Designing a minibinder for a Patescibacteria nuclease domain

A phenylalanine lies on a strand of the target, offering an aromatic face in a site otherwise rich in lysines and glutamates. The target is the Phage-Barnase-EndoU-ColicinE5/D-RelE like nuclease 2 domain-containing protein from the Patescibacteria group, and the binder is a 76-residue minibinder.

Target sequence: MDRIIIDAVDYRGHRVILTEKKWQEKSKQHPELKSKTFLKNLEDTIKNPEEVWEDYSDKSNKICCYKKYSKVSYVKVIIWCSSTPCNVVSAFETNKIKEEIYQPDIKRLK

Starting binder: GIKVRVELDREDNAIRFEFEGVSEEEARRFYRELDREFGDYVSLYRDENGNYVIYVHDYPRVPPKKLEELKRRLSR

The predicted pose of the binder on its target:
């Protein structure tokens, strides 16, 4: 049985989880995920994102949420919502929102 | 030559480079090369099989021909 390390209600009212298994997998690639501060910011980005885009790979079921935490630091959270609850499939720190990767055909949701 | 697999990772919207049979020093050289070329967010880690993996993030729209070109260049 997989433990849940984030269990939040997102900005739309949907339940979103991050499982321990996914967290362990992604922490190898994104070591900031091991930080308690980053996990709090991740959860906050789920609840209160500043920008939300449909994801290129699955416009109907997958979103990218972003929130700025410093002049040069954003949290990006990628959420898969084809099931209940929705699942965080990746999250990491980035230095900007590359809006051009979504243009012209990917919809901004927030 | 060097054995590398190059593909799109749709979970992260990243170009995934998986290198087999390379040393840590060789992997770090590839990391610096790809970081210089792409510049945004490039990560390097070692997977469960001992292979070095490099991700170049925020490239969801890479044509298959470009992936093949990268593979050929890095496999030399």
């Amino acid at each position: 049985m997989d433990r849940i390390i984030i269990d939040a209600v997102d900005y739309r009212g949907h339940r979103v989880i991050l499982t321990e298994k996914k967290w362990q997998e992604k922490s190898k690639q994104h070591p900031e995920l091991k930080s308690k501060t980053f996990l709090k910011n991740l959860e906050d980005t789920i609840k209160n994102p500043e920008e939300v885009w449909e994801d290129y790979s699955d416009k109907s079921n997958k979103i990218c949420c972003y929130k700025k935490y410093s002049k040069v630091s954003y949290v990006k959270v990628i959420i898969w919502c084809s099931s209940t609850p929705c699942n965080v499939v990746s999250a990491f720190e980035t230095n900007k929102i590359k809006e051009e990767i979504y243009q012209p055909d990917i919809k901004r949701l927030k | 030559g060097i054995k590398v697999r190059v593909e799109l990772d749709r979970e992260d919207n990243a170009i995934r480079f998986e290198f087999e049979g390379v040393s840590e020093e060789e992997a770090r050289r590839f990391y610096r090369e790809l970081d210089r070329e792409f510049g945004d967010y490039v990560s390097l880690y070692r997977d469960e099989n001992g292979n070095y993996v490099i991700y170049v993030h925020d490239y969801p729209r890479v044509p298959p021909k470009k992936l093949e070109e990268l593979k050929r260049r890095l496999s030399r």

Every structure and binding outcome here is computed, and none has been checked by experiment. At the outset, binder Y41 and H57 rest against that phenylalanine, target F92, while acidic binder loops pair with the surrounding lysines. Each trial mutates the template, meaning the best binder so far, and is compared with it.

1. What does E11L+D12N+N13M+Y59L do? Binder E11 forms salt bridges with target K22 and K26, while D12 pairs with target K26 and hydrogen-bonds to H30 and S90. Binder N13 bonds to target D55, and Y59 grazes target K98. Computed binding goes down sharply, and no reliable pose emerges. Stripping negative charge from a loop that faces lysines is a likely cause, though no single mutation can be blamed.

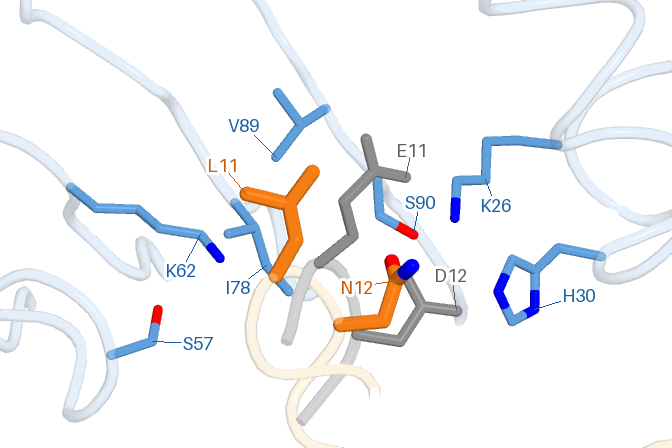
D12N and E11L are overlaid on the template's pose near target K26, H30 and S90, with old side chains gray, new ones orange and target residues blue. Throughout, dashed lines are the polar contacts of just the one model drawn; the text follows the consensus of the predictions, so the two can differ.

2. Binder E48 makes a salt bridge from its loop to target K28, so what follows when E48R reverses the charge? The variant is predicted to bind more weakly. The pose shifts and the arginine finds no lasting partner, presumably because a positive side chain cannot replace an acid opposite a lysine.

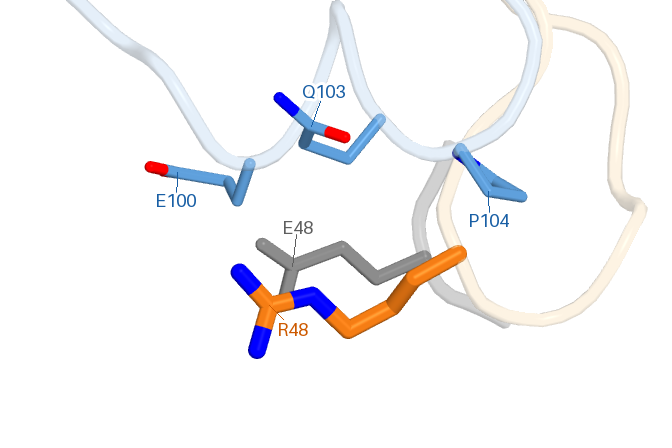
E48R is shown with target E100, Q103 and P104.

3. How do the aromatic rings of D12Y+R61F fare? Binder D12 engages target K26, H30 and S90. Binder R61 lies against target Y56, bonds to the backbone of I101, Y102 and Q103, and pairs with D105. Predicted binding is greatly reduced, and the binder cannot be placed with confidence. Both mutations trade a charge for a bulky ring, so either could disrupt these polar contacts.

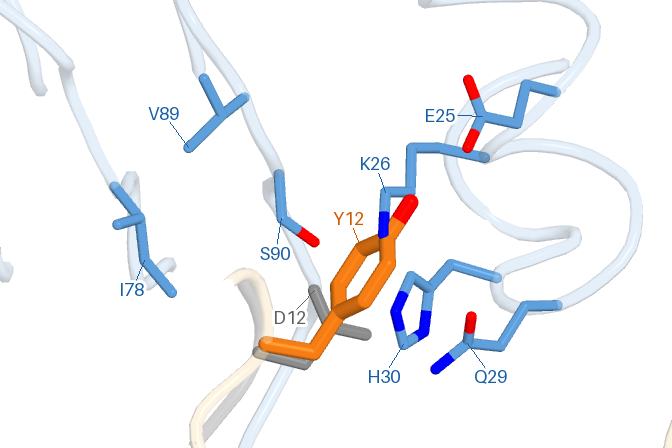
D12Y is overlaid on the template's pose near target K26, Q29, H30 and S90.

4. On the binder's fourth strand, Y55 leans on target Q29; what happens with the smaller side chain of Y55T? Computed binding goes up. The threonine hydrogen-bonds to Q29, which suggests that a short hydroxyl suits this amide better than the ring does, and threonine is also generally comfortable in strands. Y55T enters the template.

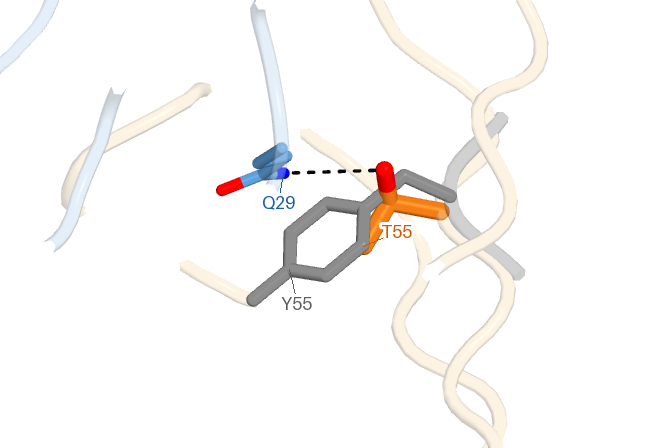
Y55T is shown beside target Q29.

5. What comes of S43N+I54V, given that binder S43, on the third strand, only brushes target Q29, and I54, on the fourth, has no stable target contact? Predicted binding is improved, and both mutations are kept. N43 hydrogen-bonds to target H30 and the backbone of Q29, while V54 stays out of contact. The longer reach of asparagine is a plausible explanation, but an effect of valine within the binder cannot be excluded.

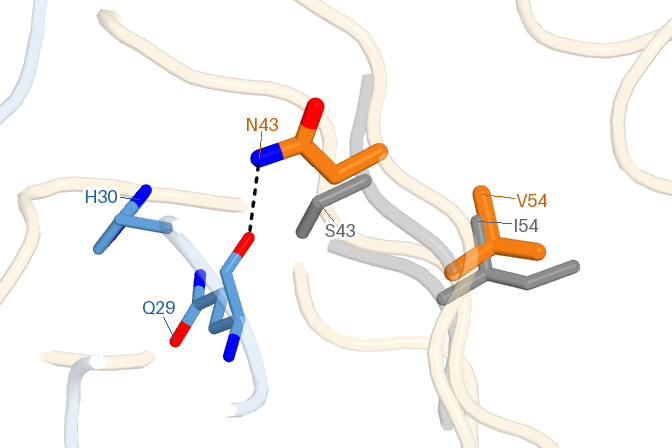
S43N and I54V are shown with target Q29 and H30.

6. How does the third strand respond to N43H+Y45T? Binder N43 holds its bonds to target Q29 and H30, and Y45 rests on target K28 and Q29. This variant is predicted to bind far more weakly, with no dependable pose. Histidine may not reproduce the amide's bonding geometry, and threonine covers less surface than tyrosine, but the trial cannot separate these effects.

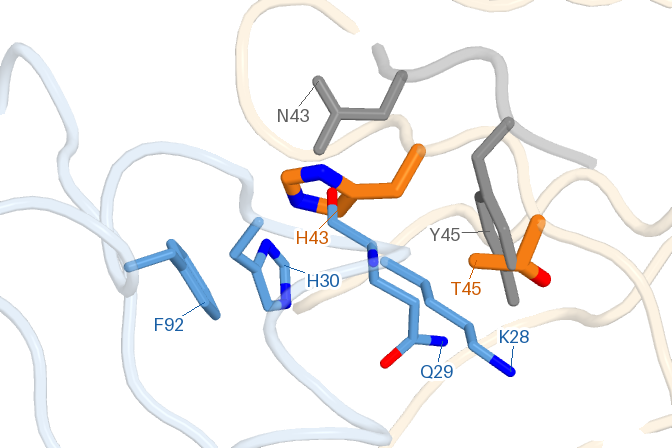
N43H and Y45T are shown with target K28, Q29, H30 and F92.

7. What about A14S+R16W+V53I+K65E, at positions that make no lasting contact with the target? The first two lie on the binder's second strand, V53 on its fourth, and K65 on its second helix. The variant is predicted to bind more tightly and becomes the template. W16 settles against target Q29, I53 meets target Q29 and P31, S14 skims target H30 and F92, and E65 remains unengaged. The pose also shifts: binder D9 takes over from D12 at target K26 and Q29, and binder E11 replaces R10 in a backbone hydrogen bond to target K62. Added nonpolar packing probably helps, although the credit belongs to the set.

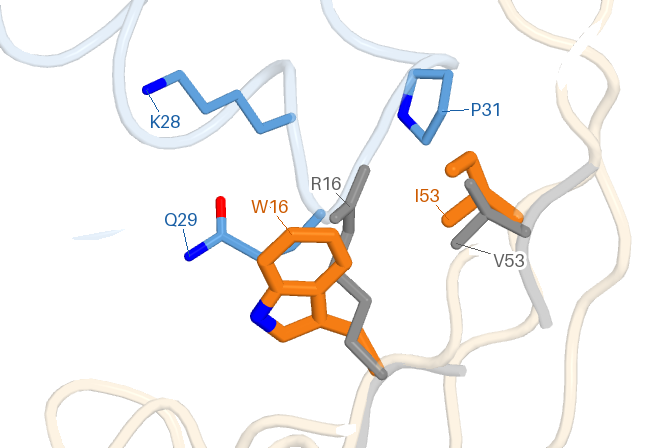
V53I and R16W are shown with target K28, Q29 and P31.

8. Where does S14A+W16R+I53V+P60L lead? It restores the original residues where the binder now meets target H30, F92, Q29 and P31, and replaces a loop proline lying against target Y56 and I101. Computed binding goes down. The restored residues lose touch with the target, and L60 keeps only Y56. The pose shifts, returning binder D12 to target K26 and binder R10 to target K62. Lost packing on the strands, in the loop or both may be responsible.

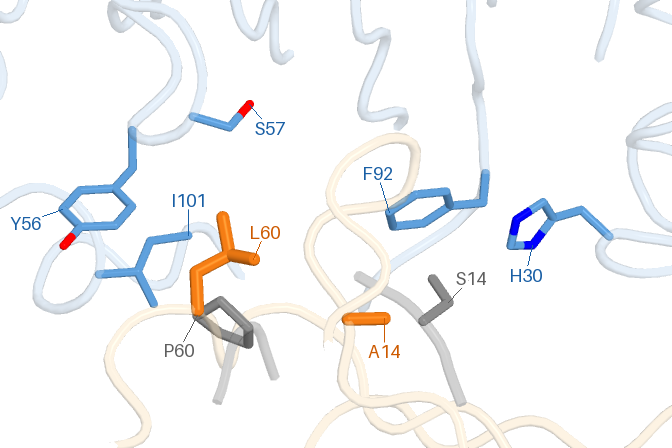
P60L and S14A are shown with target H30, Y56, F92 and I101.

9. In the template, loop residue D40 lies against target K96, forms a salt bridge with it, and makes a backbone hydrogen bond to target N95. What does D40Y do here? Predicted binding is much reduced. The tyrosine rests on target K98 instead, while binder Y41 loses its bond to target E100 and binder D58 its backbone bond to K98. The small acid seems to position this loop among the lysines in a way the ring cannot.

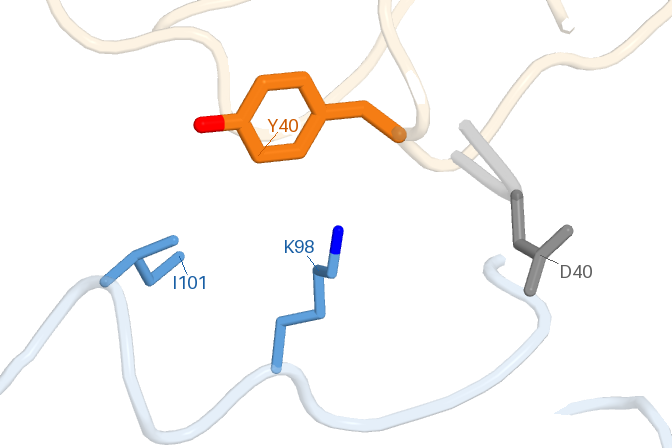
D40Y is shown with target K98 and I101.

10. Next door, what is the effect of Y41L+Y59D? Binder Y41 lies along target K96 and K98 and hydrogen-bonds to E100, whereas binder Y59 merely grazes K98. Computed binding goes down steeply. L41 touches target N95, D59 has no steady partner, and binder Y45, I53 and D58 lose contacts too. Leucine lacks the ring and hydroxyl that plausibly suit this patch, though the new charge at position 59 may share the blame.

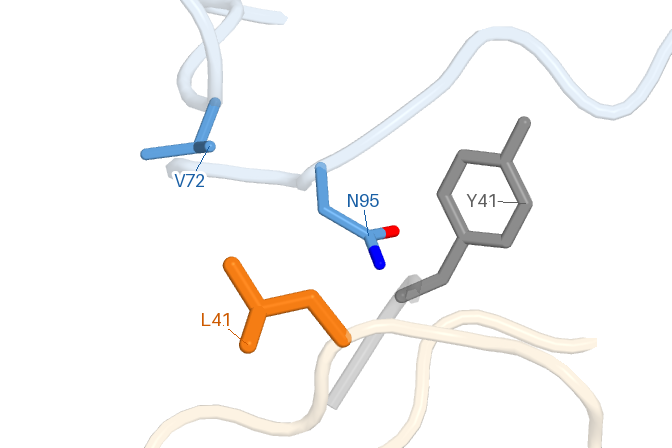
Y41L is shown with target V72 and N95.

11. What happens when D12W+E48K+H57I+D58S changes several regions at once? Binder D12 contacts target H30, S90 and F92, E48 now pairs with target K34, and H57 rests on target F92. Binder D58 pairs with target K76 and bonds to Y56 and, through the backbone, K98. The variant is predicted to bind much more weakly, and its placement is uncertain. Lost acids, crowding by tryptophan and altered packing at F92 are all possible causes.

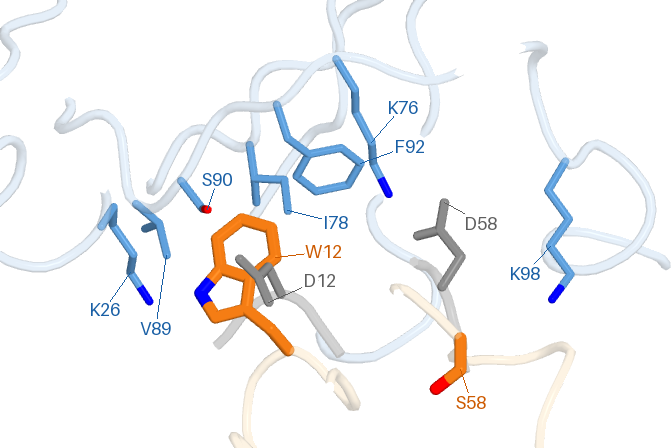
D12W and D58S are overlaid on the template's pose near target K76, S90, F92 and K98.

12. How does the target receive D9I+E11K+N43Q+E48M? Binder D9 engages target K26 and Q29, and E11 pairs with target K22 and K26 while sitting near the like-charged E25. Binder N43 now bonds to the backbone of target E93, and E48 pairs with target K34. Predicted binding is severely reduced, leaving no trustworthy pose. Any relief of repulsion from E25 is probably outweighed by the loss of partners for the lysines.

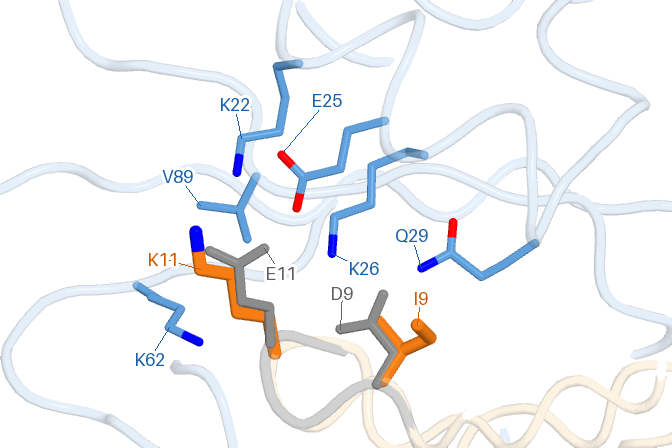
E11K and D9I are overlaid on the template's pose near target K22, E25, K26 and Q29.

13. What does P60L do alone, where the binder's proline touches target Y56 and I101? Computed binding goes down. Leucine again keeps only Y56, and binder Y41 loses its bond to target E100, although binder D58 picks up I101. Proline's rigid ring likely shapes the loop to fit, and this mutation could account for some or all of the decline in trial 8.

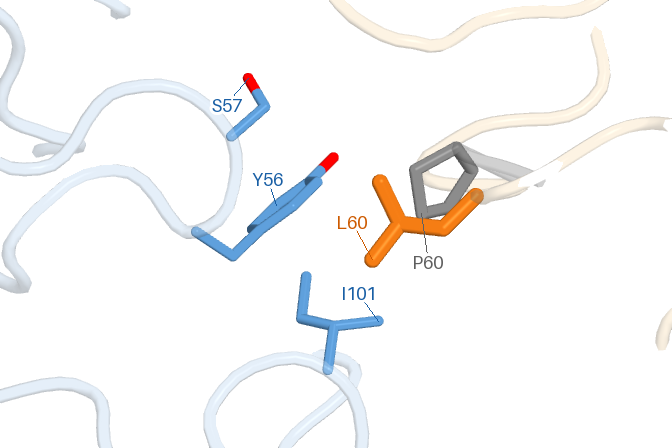
P60L is shown with target Y56, S57 and I101.

14. Binder D47, on the third strand, has no regular contact with the target; what comes of D47N? The variant is predicted to bind far more weakly. N47 is equally out of contact, and target I101 passes from binder P60 to D58. These contacts do not explain so large a drop, which may involve overall charge or the binder's own structure.

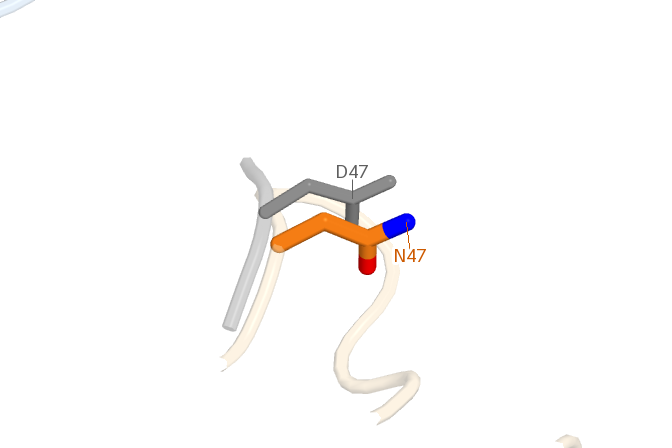
D47N is shown with no target residue near enough to draw.

15. And what of D47N+N49E, which removes that acid while adding another in the adjoining loop, where N49 also lacks a target partner? Predicted binding is again greatly reduced. Neither new residue engages the target, and binder Y41 loses its bond to target E100. The cause remains unclear, but since net charge is preserved, aspartate at this exact position appears to matter.

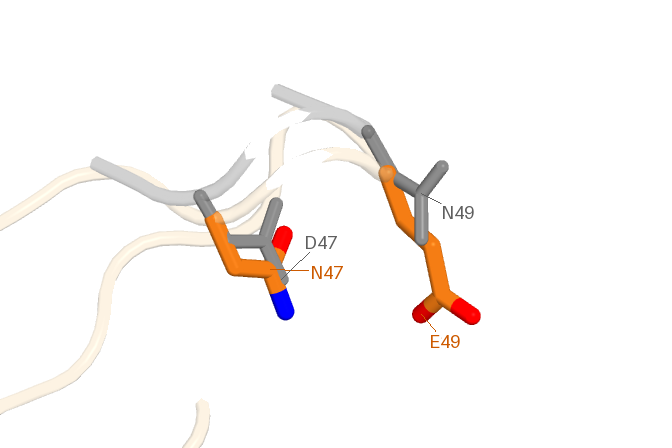
D47N and N49E are shown with no target residue near enough to draw.

16. What does R10W+Y41D bring? Binder R10 now has no stable target contact, while Y41 meets target K96, K98 and E100. Computed binding goes down a long way. W10 only brushes target K62, and D41 bonds to target T94. Other contacts rearrange, with binder N13 losing target S57 and binder N43 losing target E93. Together with trial 10, this suggests that the tyrosine is important, though neither trial isolates it.

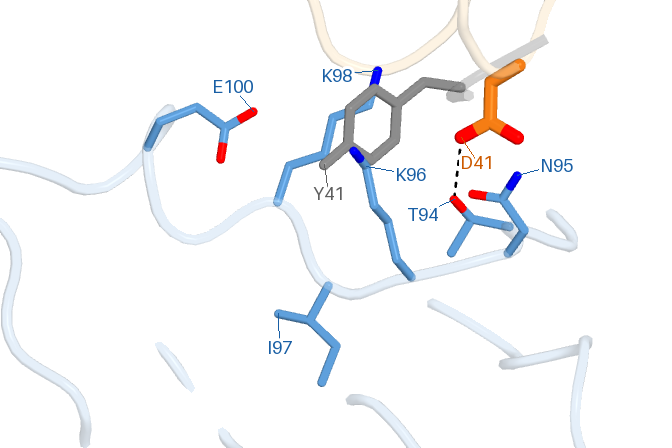
Y41D is shown with target T94, K96, K98 and E100.

The best design is the template from trial 7, carrying A14S+R16W+S43N+V53I+I54V+Y55T+K65E. It is predicted to bind far more tightly than the starting binder, and its interface is modelled with confidence.

Final binder: GIKVRVELDREDNSIWFEFEGVSEEEARRFYRELDREFGDYVNLYRDENGNYIVTVHDYPRVPPEKLEELKRRLSR

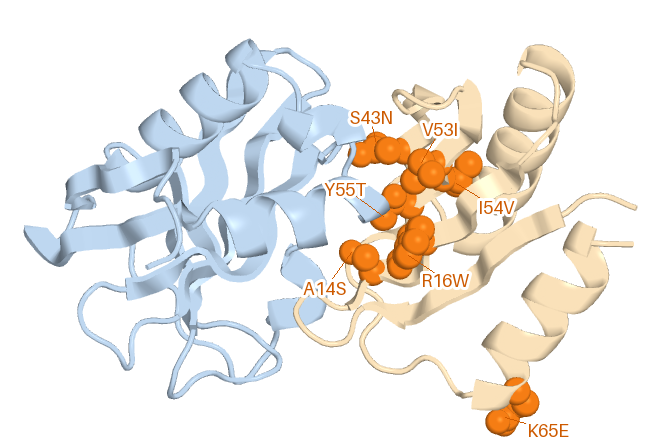
The whole final complex is shown with the target pale blue, the binder pale orange and side chains that differ from the start as orange spheres.

So what does this target want from a binder? The predictions favor acids facing its lysines: binder D9 and E11 at target K26, with E11 also reaching K22, then binder D40 at target K96, E48 at target K34 and D58 at target K76. Near target F92, they favor the binder's small, polar D12, bonded to target H30 and S90, along with the ring of binder H57.

They also favor packing around those charges. Binder W16, I53 and Y45 cover the patch around target Q29 and P31, Y41 offers a ring to target K96 and K98 and a hydrogen bond to E100, and P60 fits against target Y56 and I101. Compact polar residues suit binder positions 43 and 55, although their contacts change with the pose. The predictions argue against removing or reversing the interface acids, replacing them with bulky rings, or exchanging P60 for leucine, and they favor keeping binder D47 even though it makes no lasting contact with the target.